Designing an antibody against a DsrE family protein

A methionine on a helix of the target, a DsrE family protein from Secundilactobacillus, is the landmark of this site: the starting antibody Fv surrounds it with a valine, a tyrosine and a phenylalanine. All structures and outcomes here are predictions from a model, and none has been checked by experiment.

Target sequence: MEIKILIHVDQLDRISEMTSNLTNLLNYRTNHPDDHLAVIVVLNGDAIMATLMPSFRQRVTAFLHAPDVAFHACNNSLNSHGTNPGQLQSGVEVVEAGVVDLAIRQDRGFRYIKP

Starting design: VH: DVQLQESGPSLVKPSQTLSLTCSVTGDSISSGVWSWIRKFPGNRLEYMGYVTSSGGAYYNPSLKSRISITRDTSKNQYYLDLNSVTTEDTATYYCANFLLDYWGQGTLVTVSA VL: DIVLTQSPATLSVTPGNSVSLSCRASQSIDKYLHWYQQKSHESPRLLIKYASTRESGIPSRFRGRGRGTRFRLSINSVETEDFGMYFCQQSYDLPLTFGGGTKLEIK

A model of the two together, with the target as the first chain:
Amino acid sequence: MEIKILIHVDQLDRISEMTSNLTNLLNYRTNHPDDHLAVIVVLNGDAIMATLMPSFRQRVTAFLHAPDVAFHACNNSLNSHGTNPGQLQSGVEVVEAGVVDLAIRQDRGFRYIKP
Amino acid sequence: DVQLQESGPSLVKPSQTLSLTCSVTGDSISSGVWSWIRKFPGNRLEYMGYVTSSGGAYYNPSLKSRISITRDTSKNQYYLDLNSVTTEDTATYYCANFLLDYWGQGTLVTVSA
Amino acid sequence: DIVLTQSPATLSVTPGNSVSLSCRASQSIDKYLHWYQQKSHESPRLLIKYASTRESGIPSRFRGRGRGTRFRLSINSVETEDFGMYFCQQSYDLPLTFGGGTKLEIK
Repeated sequence: MEIKILIHVDQLDRISEMTSNLTNLLNYRTNHPDDHLAVIVVLNGDAIMATLMPSFRQRVTAFLHAPDVAFHACNNSLNSHGTNPGQLQSGVEVVEAGVVDLAIRQDRGFRYIKP
Repeated sequence: DVQLQESGPSLVKPSQTLSLTCSVTGDSISSGVWSWIRKFPGNRLEYMGYVTSSGGAYYNPSLKSRISITRDTSKNQYYLDLNSVTTEDTATYYCANFLLDYWGQGTLVTVSA
Repeated sequence: DIVLTQSPATLSVTPGNSVSLSCRASQSIDKYLHWYQQKSHESPRLLIKYASTRESGIPSRFRGRGRGTRFRLSINSVETEDFGMYFCQQSYDLPLTFGGGTKLEIK
């Protein structure tokens, strides 16, 4: 079975719930090896500030090495917070607009979860 | 040449709201992240929080229910409101950028009956 | 919160001698430790960023080292303008936190 999950984080204080959800998804994959898991995490709004902190990379290190998990940062949110893509922790990809990325992924069968 | 300057009352009564202004020159506050820090008697420094150019804010959990940080990009100013103050809020208050490499001169606020 | 513990609290030195100040973090903060000087009635002044990089205009007698949980600031041949408070600060995680400070005073 193919399971496509889109996790949308736009608030800084929801990052810990994001990591809990990711842990649960990877545990599910381990327990169901015949299922294909594809997870995209989209960070925009105030949550963008977390992607700039060194603690973010430590917090998500296990997920950055998972080939079925990707992290997307909204460039428009970086700009509106007075920051830029060069300040992102490595392993986080930039997309032009987070809301457009969310729409495209949902059209491609990703199930929307907002922690 | 970014410069920050705090302004506001130097004396506030207990239970009132402490309100401060940071005026920024040499850069637009719409292009950065801007912080408040305070230094207590006895030299303890506390990071209070920040406001972003979009108006989003972060607050130190130690202050969460009492603090508000806002900005007015048209005046190039950002603000601190600290509610329900006690004498333990007596401190020198500083504005600074997010990386803490630019600081204002600081303003002493005394909370006293 | 990441706790930074500075030692000693006070350090007395005769000008011309060298000193070393310590800062210890409650967890690894890699290189994300910064040093500030604050003299009476002044705002904090950034001396060292990222454990070992001197800020522009800071004299070479100031040197930082460390990684992980243990950091030191050395001042070779202390000058009279160096007396004051020294703080470490971490930028690894929010909230940003500071050490309790070391007072450098004339012996």

That methionine is Met49. Target residues have no prefix, while H: and L: mark the antibody's heavy and light chains, each numbered sequentially rather than by an antibody scheme. Each step modifies the reference, the best design so far, and its substitutions are carried forward only if the variant becomes the new reference.

Step 1. In CDR-H2, H:Thr52 rests against His81 and H:Ser54 grazes Asp46. What does H:T52N + H:S54D do?

Result: The variant ranks far worse and cannot be placed reliably on the target. Repulsion between the new aspartate and Asp46 is plausible, but either substitution could be responsible.

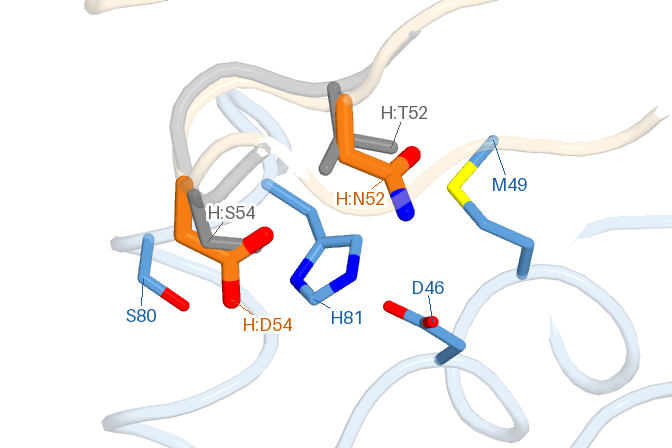
H:T52N + H:S54D is overlaid on the earlier pose near Asp46, Met49, Ser80 and His81, with old side chains gray, new ones orange and target residues blue. Throughout, dashed lines are the polar contacts of just the one model drawn; some don't hold up in repeat predictions, and the text doesn't count them.

Step 2. H:Ser31 brushes Gly82, and H:Phe98 in CDR-H3 lies against Met49 and Met53. How does H:S31N + H:F98W fare?

Result: The pair is predicted to be tolerated, without a gain, so the reference stays. The asparagine skims His81 and Gly82. Tryptophan meets both methionines, whose flexible, nonpolar side chains seem to accommodate either ring.

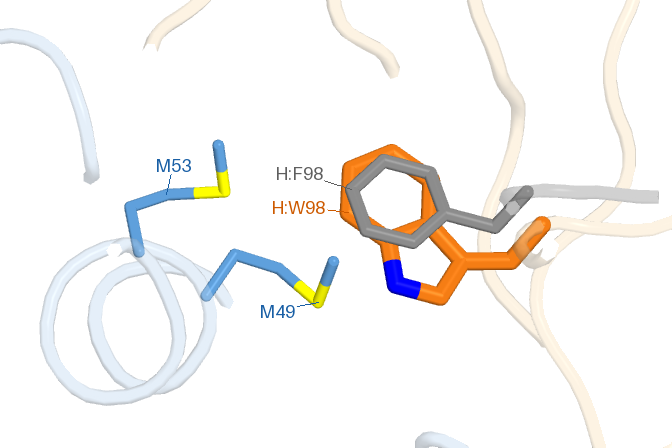
H:F98W is shown with Met49 and Met53.

Step 3. H:Ser31 lies at the edge of Gly82, and H:Ser53 hydrogen-bonds to the Ser80 backbone. What follows from H:S31K + H:S53P?

Result: Computed binding goes up, and this becomes the reference. Proline trades the hydrogen bond for packing against Ser80 and His81, while lysine just reaches Ser80. The ring may also stiffen CDR-H2, though the two contributions cannot be separated.

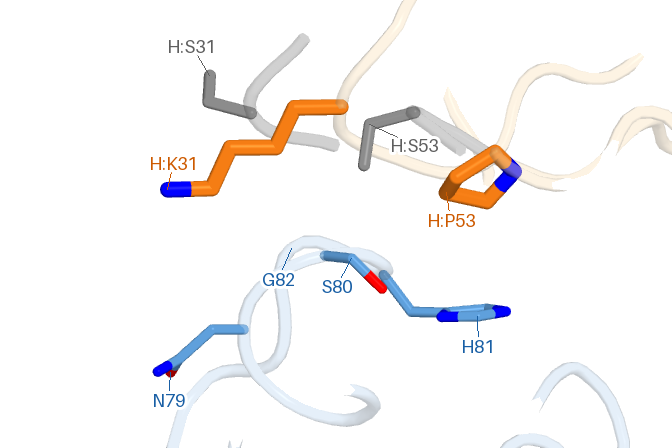
H:S31K + H:S53P appears beside Asn79, Ser80, His81 and Gly82.

Step 4. H:Ser30 and H:Leu99 have no lasting target contact, whereas L:Leu94 in CDR-L3 leans on Met53. How does H:S30Y + H:L99K + L:L94V compare?

Result: It ranks better, and all three substitutions are kept. Valine still meets Met53, lysine grazes Gln87, and tyrosine finds no steady partner. H:Thr52 stops packing against His81, as does H:Phe98 against Met53. These contacts do not explain the gain.

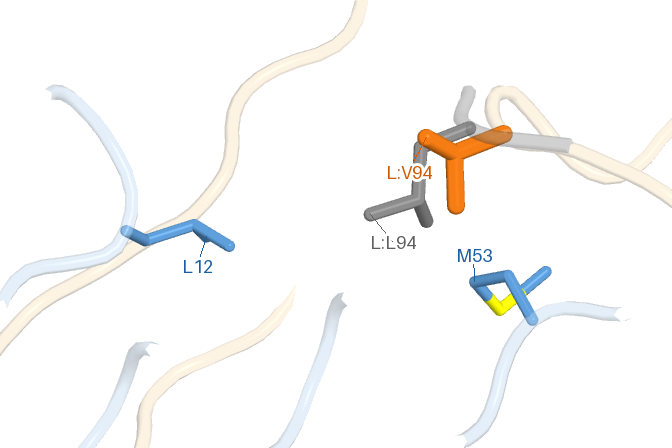
L:L94V is drawn with Leu12 and Met53.

Step 5. H:Gly32 in CDR-H1 shares a backbone hydrogen bond with Ser80, and H:Tyr50 flanks Met49. L:Tyr92 covers Pro54 and Ser55 and hydrogen-bonds to Gln58 and the Ser55 backbone. What happens with H:G32S + H:Y50F + L:Y92D?

Result: Computed binding goes down sharply, and no dependable complex emerges. Replacing a broad aromatic surface with a small charged group at L:92 is a likely cost, though the other substitutions may contribute.

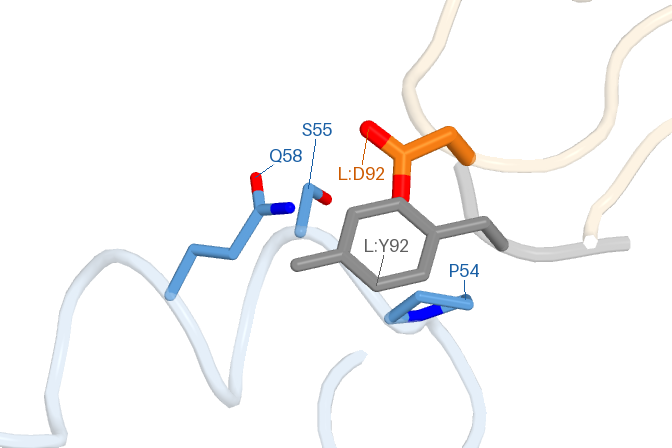
L:Y92D is shown with Pro54, Ser55 and Gln58.

Step 6. H:Gly32 bonds to the Ser80 backbone, and H:Pro53 sits against His81. What is the effect of H:G32L + H:P53G?

Result: The pair is predicted to be severely damaging, leaving the binding geometry uncertain. Glycine removes the proline ring and adds flexibility, while leucine may alter the neighbouring loop.

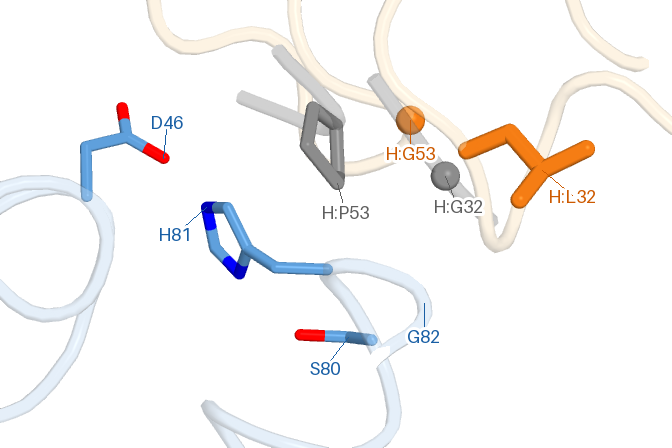
H:G32L + H:P53G appears with Asp46, Ser80, His81 and Gly82.

Step 7. H:Val33 contacts Met49 and His81, and H:Pro53 also meets His81. L:Tyr32 in CDR-L1 rests on Pro54 and hydrogen-bonds to Gln89. Where does H:V33I + H:P53S + L:Y32F rank?

Result: It ranks far worse, with no trustworthy placement. Isoleucine's extra carbon may crowd a snug position, but the proline ring and tyrosine hydroxyl disappear at the same time.

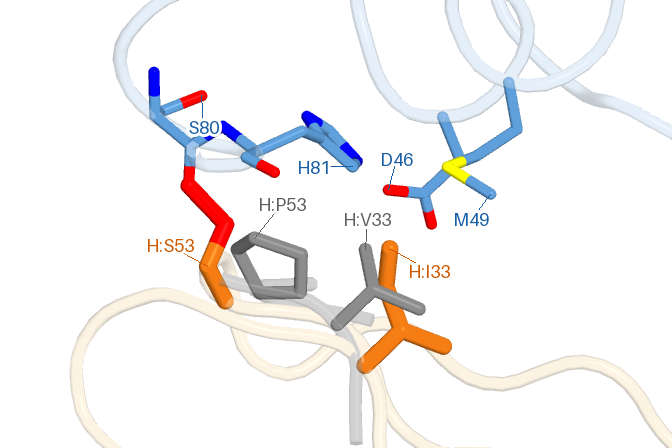
H:V33I + H:P53S is drawn near Asp46, Met49, Ser80 and His81.

Step 8. H:Val33 and H:Phe98 both press on Met49, and L:Tyr92 engages Pro54, Ser55 and Gln58. What comes of H:V33Y + H:F98V + L:Y92M?

Result: Computed binding drops steeply, and the complex is poorly defined. A larger side chain on one side of Met49 may not make up for a smaller one on the other. Methionine also lacks the ring and hydroxyl of L:Tyr92.

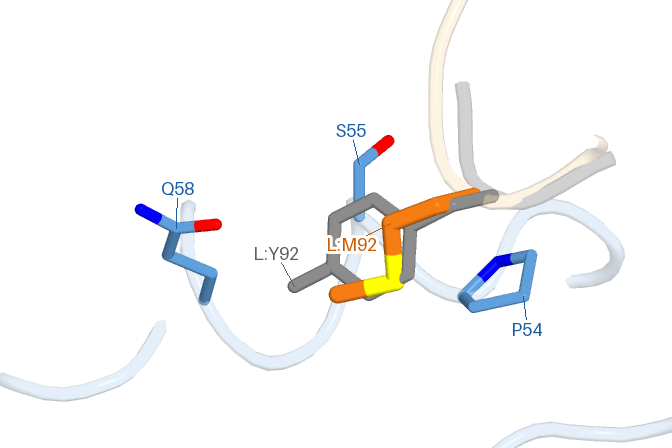
L:Y92M is superimposed on the earlier pose beside Pro54, Ser55 and Gln58.

Step 9. In the reference, H:Lys31 lies along Ser80, H:Thr52 touches and hydrogen-bonds to Asp46, and L:Tyr32 meets Pro54 and Gln89. How does H:K31D + H:T52D + L:Y32F fare?

Result: The set is predicted to be highly damaging and yields no reliable pose. A carboxylate in place of a hydroxyl beside Asp46 suggests charge repulsion, as in step 1, although neither step isolates it.

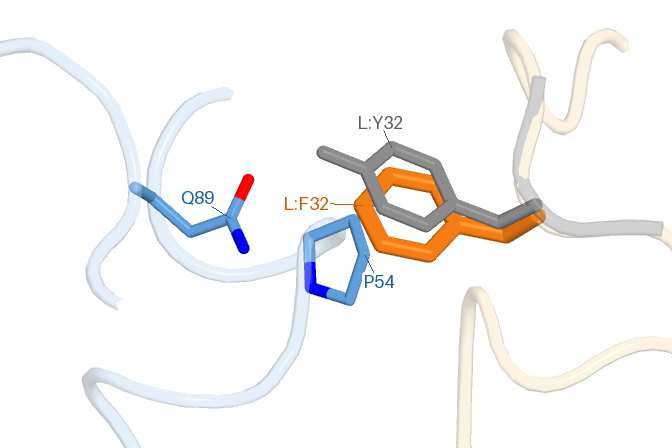
L:Y32F is laid onto the earlier pose with Pro54 and Gln89.

Step 10. H:Lys31 contacts Ser80, H:Tyr50 borders Met49, and L:Tyr32 reaches Pro54 and Gln89. What does H:K31N + H:Y50K + L:Y32E do?

Result: This variant ranks far worse, and its position on the target is unresolved. Charged groups are costly to remove from water, so they are probably poor replacements for rings lying against methionine and proline.

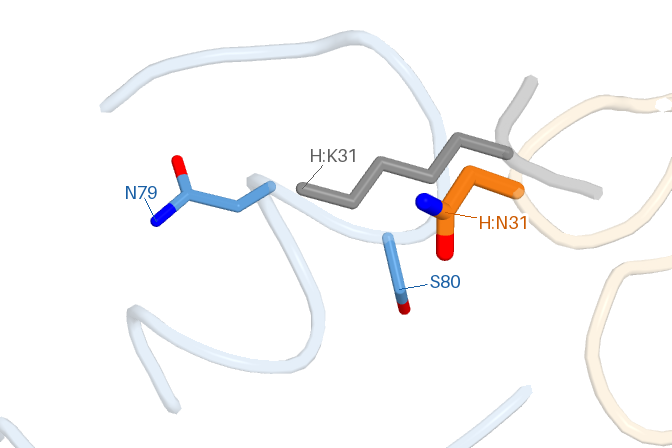
H:K31N is shown beside Asn79 and Ser80.

Step 11. L:Tyr50 in CDR-L2 hydrogen-bonds to Gln87, and L:Asp93 both touches and hydrogen-bonds to Ser55. What follows from L:Y50W + L:D93N?

Result: Computed binding is about unchanged, and the reference stands. Asparagine preserves the Ser55 contacts, while tryptophan only brushes Gln87. Neither the charge at L:93 nor the Gln87 bond appears essential.

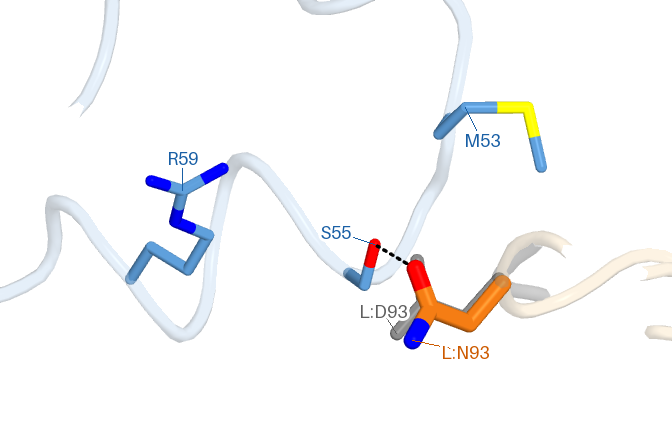
L:D93N appears with Met53, Ser55 and Arg59.

Step 12. H:Lys31 meets Ser80, H:Val33 spans Met49 and His81, and L:Tyr92 contacts Pro54, Gln58 and, through its backbone too, Ser55. How does H:K31Q + H:V33W + L:Y92P compare?

Result: It is predicted to be very damaging, with no credible complex. Tryptophan may be too bulky at H:33, and proline, which has no backbone NH, could disturb the pairing with Ser55.

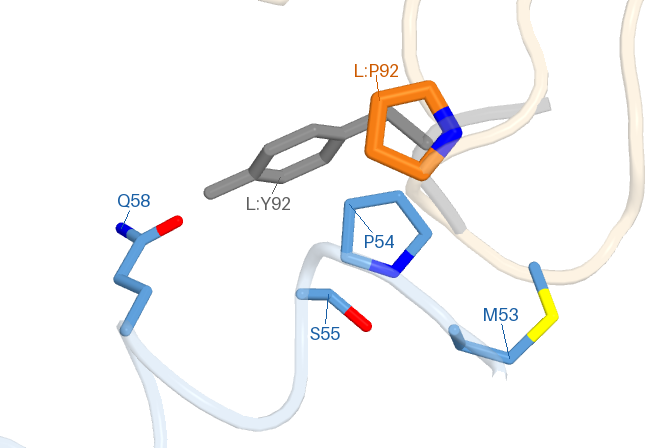
L:Y92P is overlaid on the earlier pose near Met53, Pro54, Ser55 and Gln58.

Step 13. L:Ser91 skims Met53 and Pro54, and L:Asp93 hydrogen-bonds to Ser55. What happens with L:S91N + L:D93I?

Result: Computed binding goes down. Isoleucine touches Ser55 without bonding to it, asparagine grazes only Pro54, and L:Tyr92 gains packing against Gln58. Since L:Asn93 was tolerated in step 11, the lost hydrogen bond is a likelier cause than the lost charge, though L:S91N may share the blame.

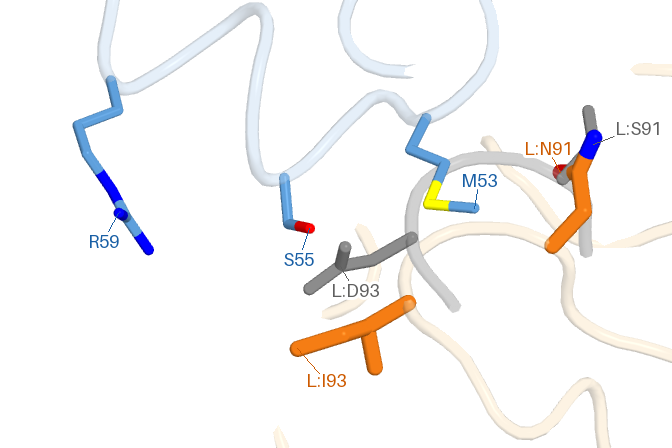
L:S91N + L:D93I is drawn with Met53, Ser55 and Arg59.

Step 14. H:Lys99 makes light contact with Gln87, as L:Ser91 does with Met53 and Pro54. What is the effect of H:K99F + L:S91W?

Result: The pair is predicted to be advantageous and enters the reference. Phenylalanine settles against Thr83, and tryptophan lightly touches Leu52, Met53 and Pro54. Either ring, or both, may help by filling space beside nonpolar target atoms.

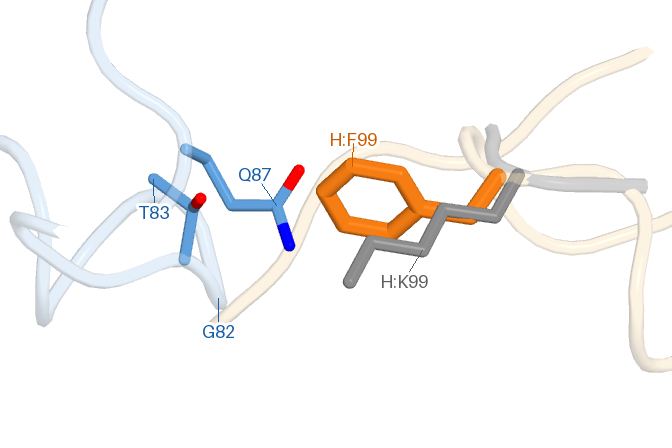
H:K99F is shown with Gly82, Thr83 and Gln87.

Step 15. H:Pro53 rests on Ser80 and His81, H:Tyr58 just reaches Leu12, and H:Phe98 lies against Met49. Where does H:P53T + H:Y58W + H:F98V rank?

Result: It ranks far worse, and the antibody shifts. New contacts include threonine's hydrogen bonds to Ser80 and tryptophan's packing against Leu12. However, H:Val98 hardly reaches Met49, H:Val33 loses its packing there, and H:Lys31 and H:Gly32 lose their hold on Ser80. The gains apparently cannot offset these losses.

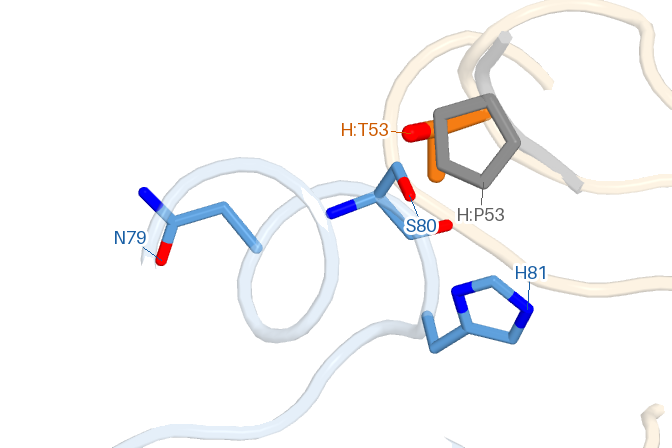
H:P53T appears with Asn79, Ser80 and His81, the old binder laid onto the new pose.

Step 16. L:Tyr32 sits on Pro54, and L:Trp91 skims Leu52, Met53 and Pro54. What comes of L:Y32F + L:W91T?

Result: The variant ranks worse, although H:Phe99 gains contact with Gln87. L:Phe32 still covers Pro54, but threonine falls short of Leu52. This fits a preference for bulk at L:91, though the missing tyrosine hydroxyl could also matter.

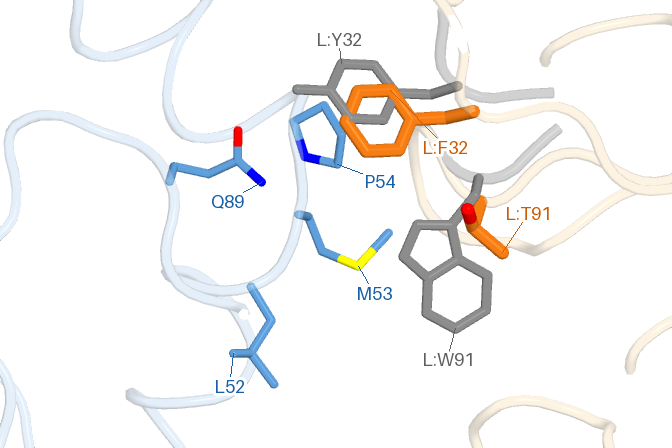
L:Y32F + L:W91T is drawn beside Leu52, Met53, Pro54 and Gln89.

Step 17. H:Ser54 now hydrogen-bonds to Asp46, while L:Tyr92 covers Pro54 and Ser55 and bonds to Ser55 and Gln58. How does H:S54K + L:Y92T fare?

Result: Computed binding goes down, even though H:Phe98 regains Met53. Lysine touches Asp46 but forms no hydrogen bond or salt bridge. Threonine keeps the backbone bonds to Ser55 but loses the ring's packing and the Gln58 bond. Either loss of side-chain interactions could account for the decline.

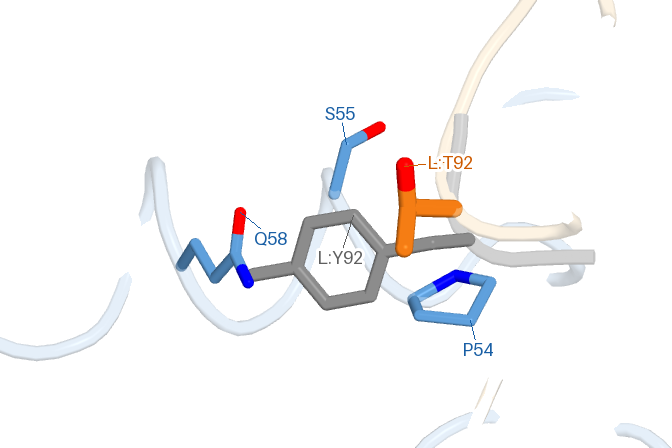
L:Y92T is shown with Pro54, Ser55 and Gln58.

Step 18. H:Gly32 bonds to the Ser80 backbone, H:Pro53 lies against Ser80 and His81, and H:Ser54 bonds to Asp46. What does H:G32H + H:P53S + H:S54Y do?

Result: The set ranks about the same and is not carried forward. Histidine gives up the backbone bond, but serine hydrogen-bonds to Ser80 and His81. Tyrosine spreads over Gly45, Asp46, Ser80 and His81 and bonds to Ser80, while H:Lys31 exchanges its Ser80 packing for a backbone bond to Gly82. Gains seem to balance losses, so neither H:Gly32 nor H:Pro53 looks indispensable.

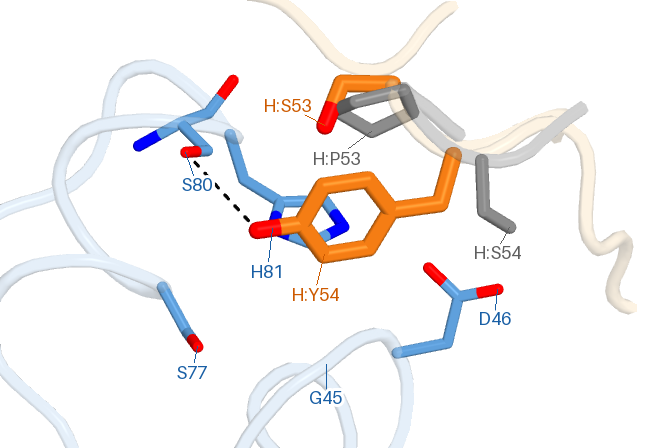
H:P53S + H:S54Y appears with Gly45, Asp46, Ser77, Ser80 and His81.

The best design overall comes from step 14 and ranks far better than the start. It carries H:S30Y + H:S31K + H:S53P + H:L99F + L:S91W + L:L94V.

Final design: VH: DVQLQESGPSLVKPSQTLSLTCSVTGDSIYKGVWSWIRKFPGNRLEYMGYVTPSGGAYYNPSLKSRISITRDTSKNQYYLDLNSVTTEDTATYYCANFFLDYWGQGTLVTVSA VL: DIVLTQSPATLSVTPGNSVSLSCRASQSIDKYLHWYQQKSHESPRLLIKYASTRESGIPSRFRGRGRGTRFRLSINSVETEDFGMYFCQQWYDVPLTFGGGTKLEIK

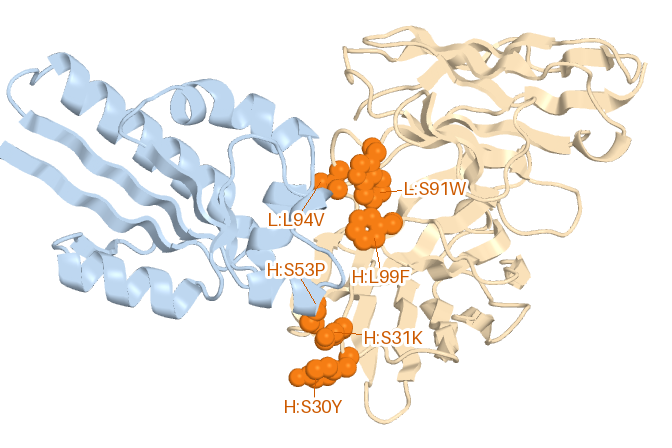
The whole final complex has the target in pale blue and the binder in pale orange, with side chains that differ from the start as orange spheres.

Because every step combines substitutions, the preferences of single positions are inferences. Around Met49, the predictions favor a compact H:Val33, H:Tyr50 and an aromatic ring at H:98. Along the stretch from Leu52 to Gln58, they favor tyrosines at L:32 and L:92, tryptophan at L:91, a hydrogen-bonding aspartate or asparagine at L:93, and an aliphatic side chain at L:94.

Near Asp46, Ser80 and His81, they favor H:Lys31, H:Gly32 and H:Pro53 with hydroxyl groups at H:52 and H:54, although a coordinated rearrangement of these loops can do about as well. H:Phe99 extends the interface to Thr83. The predictions argue against acidic residues facing Asp46, enlarging H:33, shrinking H:98, replacing L:Tyr92, and putting charges where aromatic rings cover Met49 and Pro54.